# A minibinder for the S1 domain of Csl4

The starting design was a 66-residue minibinder that laid its second strand and third helix against the strands of its target, the S1 motif domain of exosome component Csl4 from Archaeoglobus fulgidus. All structures and binding effects described here were computed, not measured in a laboratory.

Target: GDVVLGRVVDLRNSIALIEVSSKKGENRGPSNRGIGILHVSNVDEGYVKEISEAVGYLDILKARVIGDNLRLSTKEEEMG

Starting binder: GPSLVQVDVDLDRIERMSDEELREFVRRQMAAHEGAHFRFRLVSSPGARAAADRFWEAAVAWFRAN

This is the structural model for those sequences.
Amino acid sequence: GDVVLGRVVDLRNSIALIEVSSKKGENRGPSNRGIGILHVSNVDEGYVKEISEAVGYLDILKARVIGDNLRLSTKEEEMG
Amino acid sequence: GPSLVQVDVDLDRIERMSDEELREFVRRQMAAHEGAHFRFRLVSSPGARAAADRFWEAAVAWFRAN
């Protein structure tokens, strides 16, 4: 569930590697940052063939953490 | 529901902003897209990596403070 701000630092065929900022509300400190993974299946509700169709190098994204190891999603979140 | 919202950000414009102008630009963009997933697509001329880094740091600073 956490919402993070990230920046695309590498693009592969099916994944983007995302530099993740600290959590919202945290001032600067030792890195809570890590490299997250945005898989093409988690970028949009519809089918996306390659991750580069949805995001580009150095793009800045608001995303949710959906699993361990900073697995990310930019899909629409259900209310409630 | 809404799909990923794309906003093109011209890095040449970012390069010319003062720190205060950059913070205000970031604030306005974040407020405009508060309820959406968004993508800031960075449009650059050659050699604009410093502007991209500067924009990123401003966005992170806003995010940490809000």

The binder's strand paired with the backbone of target Ile60. From the helix, binder Trp56 and Phe63 covered the surface around target Leu5, while binder Asp53 formed a salt bridge with target Arg7. Each step mutated the baseline, meaning the best design up to that point.

## 1. F38V/W56E

Binder Phe38 had touched target Leu5 and Lys62, and binder Trp56 had spanned target Leu5, Gly6, Arg7, Glu19, Ser21 and Ile60. Predicted affinity decreased. Binder Glu56 formed a salt bridge with target Arg7, but neither new residue reached target Leu5. The charge pair probably could not repay the lost aromatic packing.

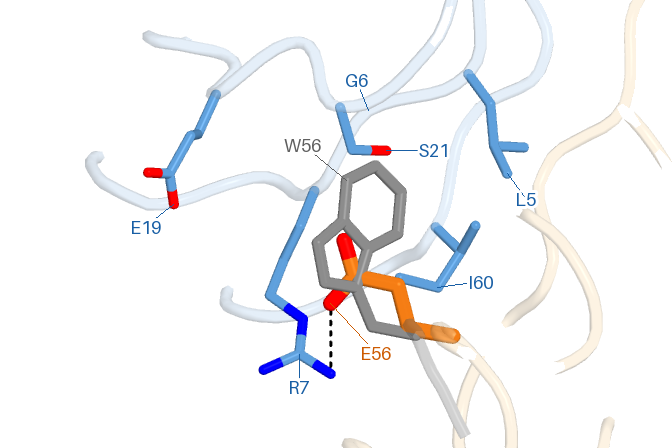
W56E, with the old side chain gray, the new one orange, and target residues including Leu5, Arg7 and Ile60 blue. Each close-up shows one of several predicted models, with close polar atoms joined by dashes; some don't hold up in repeat predictions, and the text doesn't count them.

## 2. A36D/F63E

Binder Ala36 had made a backbone hydrogen bond to target Lys62, and binder Phe63 had rested on target Val3, Val4 and Leu5. The result was a predicted loss. That bond disappeared, and binder Glu63 retained only target Leu5. A carboxylate likely suits this hydrophobic patch poorly, though neither mutation was tested alone.

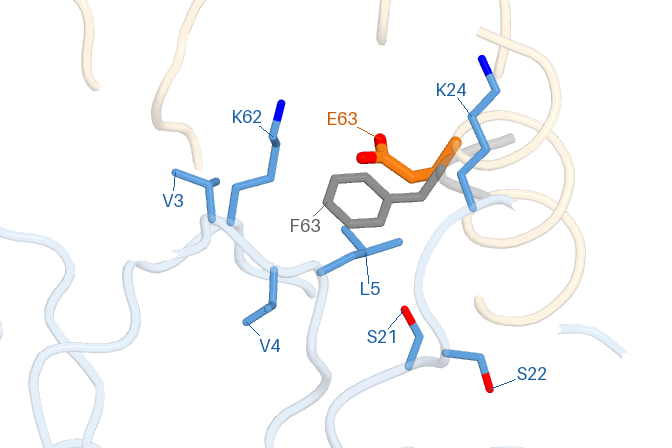
F63E beside target Val3, Val4 and Leu5.

## 3. R49L/F63M

Binder Arg49 had contacted target Tyr57 and Leu58, close to the like charge of target Arg7, while binder Phe63 covered the hydrophobic patch. Predicted affinity was essentially unchanged. Binder Leu49 made no lasting contact, and Met63 kept target Val4 and Leu5. Relief from charge repulsion may have offset the lost contacts.

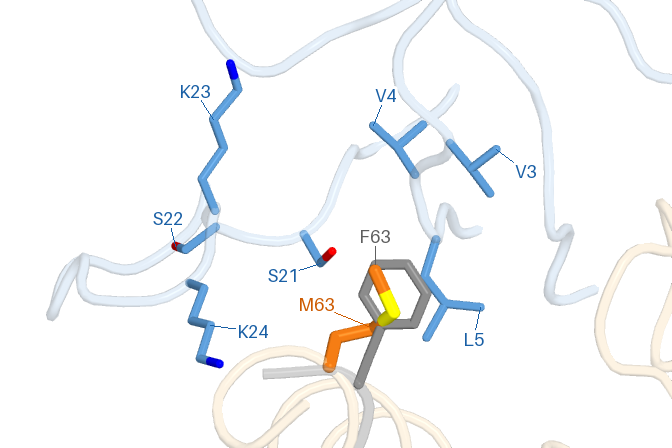
F63M near target Val3, Val4 and Leu5.

## 4. P2H/R64K

Binder Pro2 had grazed target Glu76, and binder Arg64 had skimmed target Ser22 and Glu26. No change in affinity was predicted, so the starting design remained the baseline. Binder His2 leaned on target Glu76 and binder Lys64 stayed peripheral, both perhaps too exposed to matter.

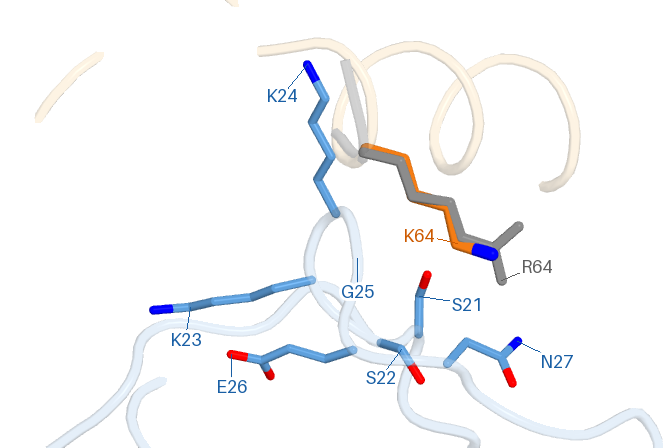
R64K alongside target Ser21 through Asn27.

## 5. Q6R

Gln6, on the binder's first strand, had no stable target contact. This mutation was expected to enhance affinity and entered the baseline. Binder Arg6 hydrogen-bonded to the backbone of target Ala54. Arginine's longer reach probably supplied an anchor that outweighed contacts lost by binder Ala36 and Phe38.

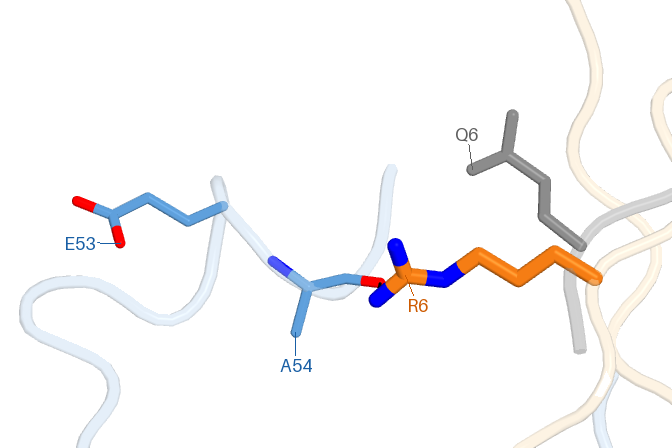
Q6R with target Glu53 and Ala54.

## 6. S3N/L4N

In the binder's N-terminal loop, Ser3 had hovered near target Glu76, and Leu4 had rested against target Thr74. Predicted affinity held level. The pose shifted, and the asparagines bonded to the backbones of those same target residues, possibly just replacing bonds to water.

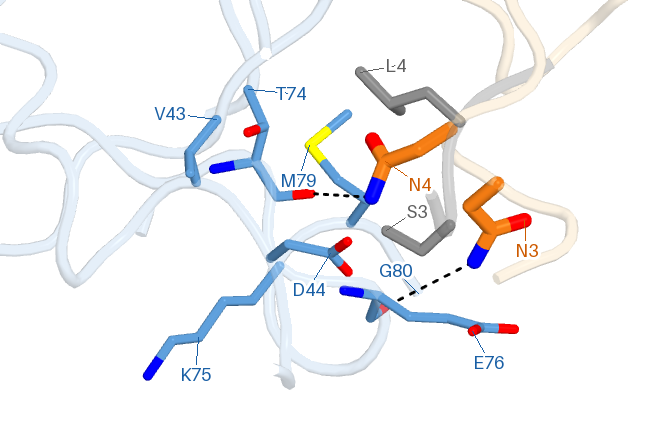
S3N/L4N near target Thr74 and Glu76, with the old binder laid onto the new pose.

## 7. S3P/Q29E

Binder Ser3 had only brushed the target, and Gln29, on the binder's second helix, had no persistent contact. The pair brought neither a predicted gain nor a loss. Both replacements stayed largely disengaged, which likely explains the tolerance.

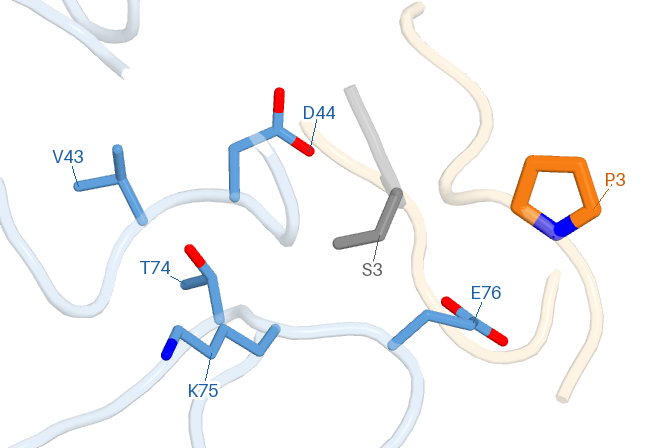
S3P near target Thr74, Lys75 and Glu76.

## 8. S3P/F63W

Binder Ser3 had been peripheral, while Phe63 in this baseline touched target Val3, Val4, Leu5 and Lys23. Expected affinity stayed about the same. In a shifted pose, binder Trp63 also reached target Lys24 and Lys62 and bonded to the backbones of target Ser22 and Gly25. The contacts do not explain why this wider footprint earned nothing.

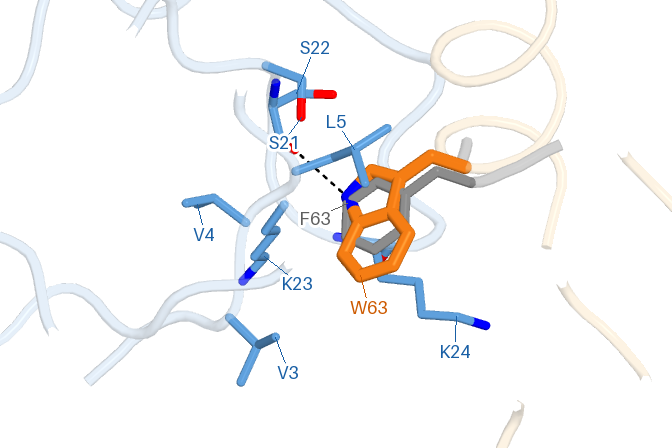
F63W beside target Val3 through Leu5 and Ser21 through Lys24.

## 9. E15R

Glu15, on the binder's first helix, had sat away from the target. Reversing its charge left predicted affinity about where it was. The arginine found no partner either, suggesting that charge here matters little.

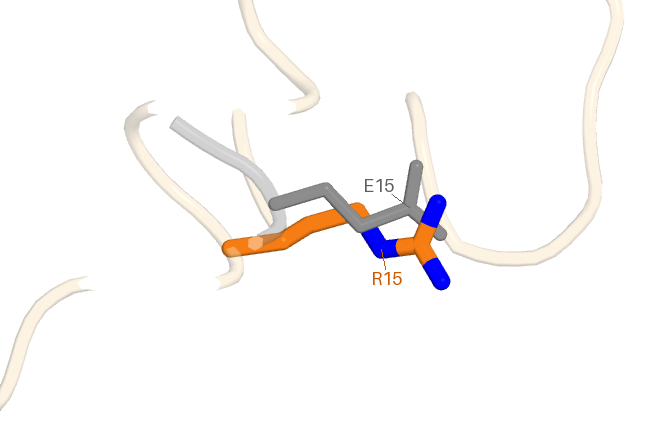
E15R, with no target residue close enough to draw.

## 10. S3P/F63Y

Binder Ser3 had lain at the interface's rim, and Phe63 on the target's hydrophobic patch. A slight predicted gain carried both mutations into the baseline. Binder Tyr63 hydrogen-bonded to the backbone of target Val3 and packed against target Val4, Leu5, Lys23 and Lys62. Since earlier pairs containing S3P were neutral, tyrosine was the likelier contributor, though it was not isolated.

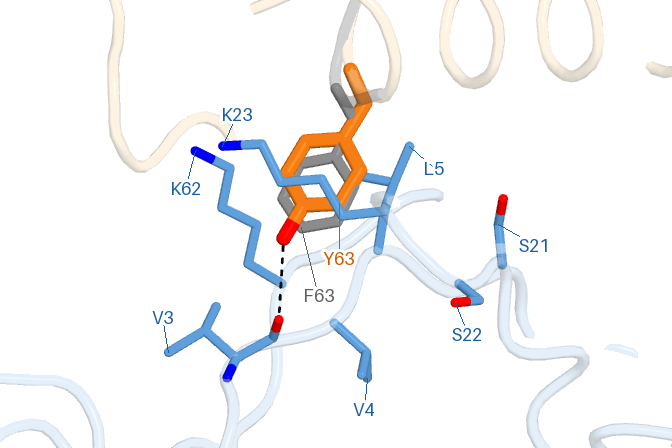
F63Y with target Val3, Leu5, Lys23 and Lys62.

## 11. P3Y/F38V

Binder Pro3 had grazed target Glu76, while binder Phe38 by now both packed against target Ile60 and paired with its backbone. These mutations were expected to reduce affinity. The pose moved, binder Tyr3 and Val38 made only glancing contacts, and binder His37 lost target Asp59 and Leu61. Both losses involving F38V suggest, without proving, that the ring helps seat the strand.

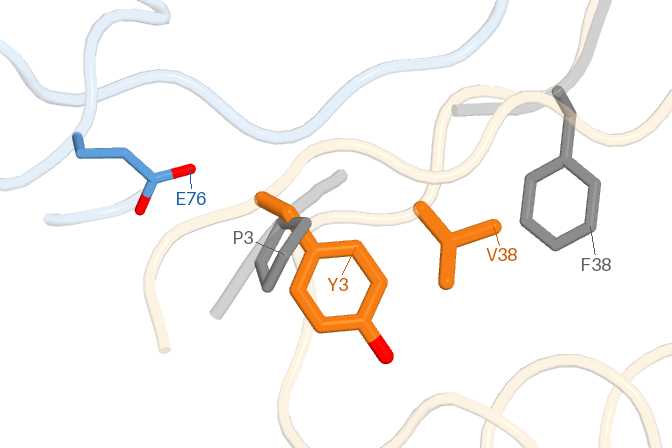
P3Y/F38V with target Glu76, the old binder laid onto the new pose.

## 12. E34P/G35N/H37Q

On the binder, Glu34 had bonded through its backbone to target Lys62, Gly35 had no regular partner, and His37 had contacted target Val55, Asp59 and Leu61. Predicted affinity increased, and all three mutations were kept. Binder Pro34 preserved the backbone bond, Asn35 approached target Met79, and Gln37 hydrogen-bonded to target Asp59 and the backbone of target Ala54. Adding proline and removing glycine may also have stiffened the entry into the strand.

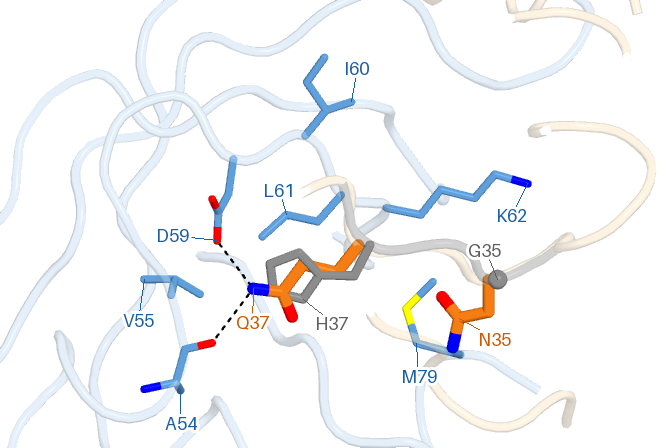
G35N/H37Q near target Ala54, Asp59 and Met79.

## 13. Q37H/A48D

Binder Gln37 had linked target Ala54 and Asp59, while Ala48, on the binder's third helix, had no steady partner. Predicted affinity probably decreased, and the baseline stood. Binder His37 kept the bond to target Asp59 but not Ala54. Binder Asp48 made no contact, but might have distracted its neighbor Arg49, which stopped packing against target Leu58.

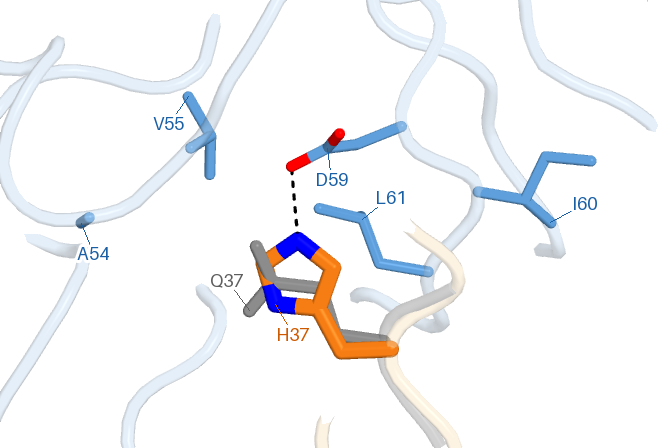
Q37H beside target Ala54, Val55 and Asp59.

## 14. Q37H/Y63F

Binder Gln37 had bonded to target Ala54 and Asp59, and binder Tyr63 to the backbones of target Val3, Lys24 and Gly25. The pair gave a predicted gain and became the baseline. Binder His37 packed against target Val55, Asp59 and Leu61, while binder Phe63 lost the hydrogen bonds but stayed on the patch. Binder Met30 regained target Leu5, so better packing may have outweighed the lost bonds.

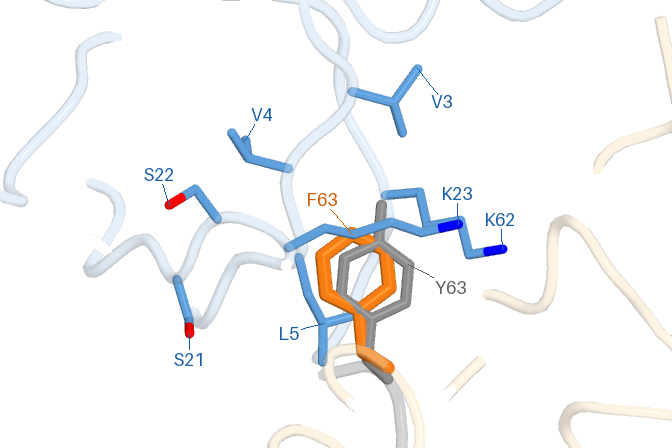
Y63F with target Val4, Leu5, Lys23 and Lys62.

## 15. F63Y/R64Q

Binder Phe63 had covered the patch, and binder Arg64 had hydrogen-bonded to target Ser21. Predicted affinity hardly moved. Binder Tyr63 recovered its bond to target Val3 while Gln64 gave up the one to target Ser21, plausibly an even trade.

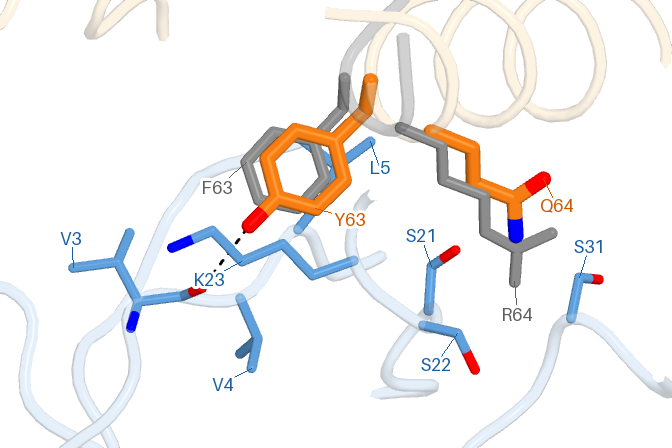
F63Y/R64Q near target Val3, Leu5 and Ser21.

## 16. A36I/H37Q

Binder Ala36 had lightly touched target Ile60 through Lys62, and binder His37 had lain against target Val55, Asp59 and Leu61. Predicted affinity increased slightly, and both mutations were retained. Binder Ile36 remained marginal, while Gln37 bonded to target Ala54 and Asp59 and kept target Leu61. Combining those bonds with packing may have helped, although isoleucine's preference for strands could also have contributed.

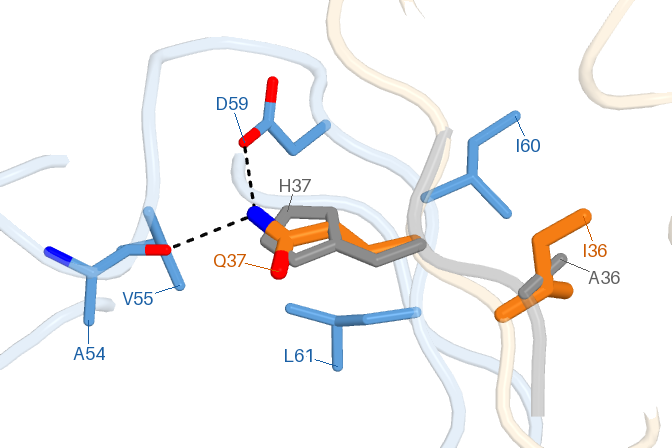
A36I/H37Q beside target Ala54, Asp59 and Leu61.

## What the target wants

The best design came from step 16 and carried S3P/Q6R/E34P/G35N/A36I/H37Q. Its modelled interface was confident, and its predicted affinity was far above that of the start.

Final binder: GPPLVRVDVDLDRIERMSDEELREFVRRQMAAHPNIQFRFRLVSSPGARAAADRFWEAAVAWFRAN

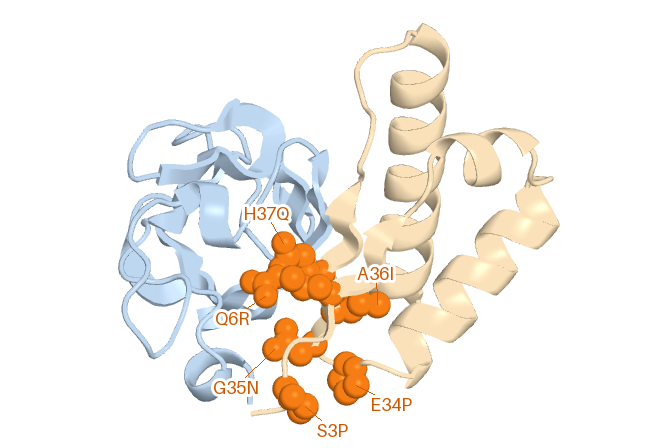
The final complex, with the target pale blue, the binder pale orange, and side chains that differ from the start as orange spheres.

The predictions favor an aromatic core, with binder Phe38, Phe40 and Trp56 around target Ile60, and binder Trp56 and Phe63 over target Leu5. Binder position 63 also accepted tyrosine, tryptophan or methionine. Beside this core, they favor long hydrogen-bond donors: arginine at binder position 6 for the backbone of target Ala54, and glutamine or histidine at binder position 37 for target Asp59. Binder Pro34 and Asn35 were favored as part of a group, and binder Asp53 still paired with target Arg7 in the final design.

The predictions argue against valine at binder position 38 and glutamate at 56 or 63, although each was tested alongside another mutation. They give little reason to work on the binder's N-terminal loop or on residues facing away from the target.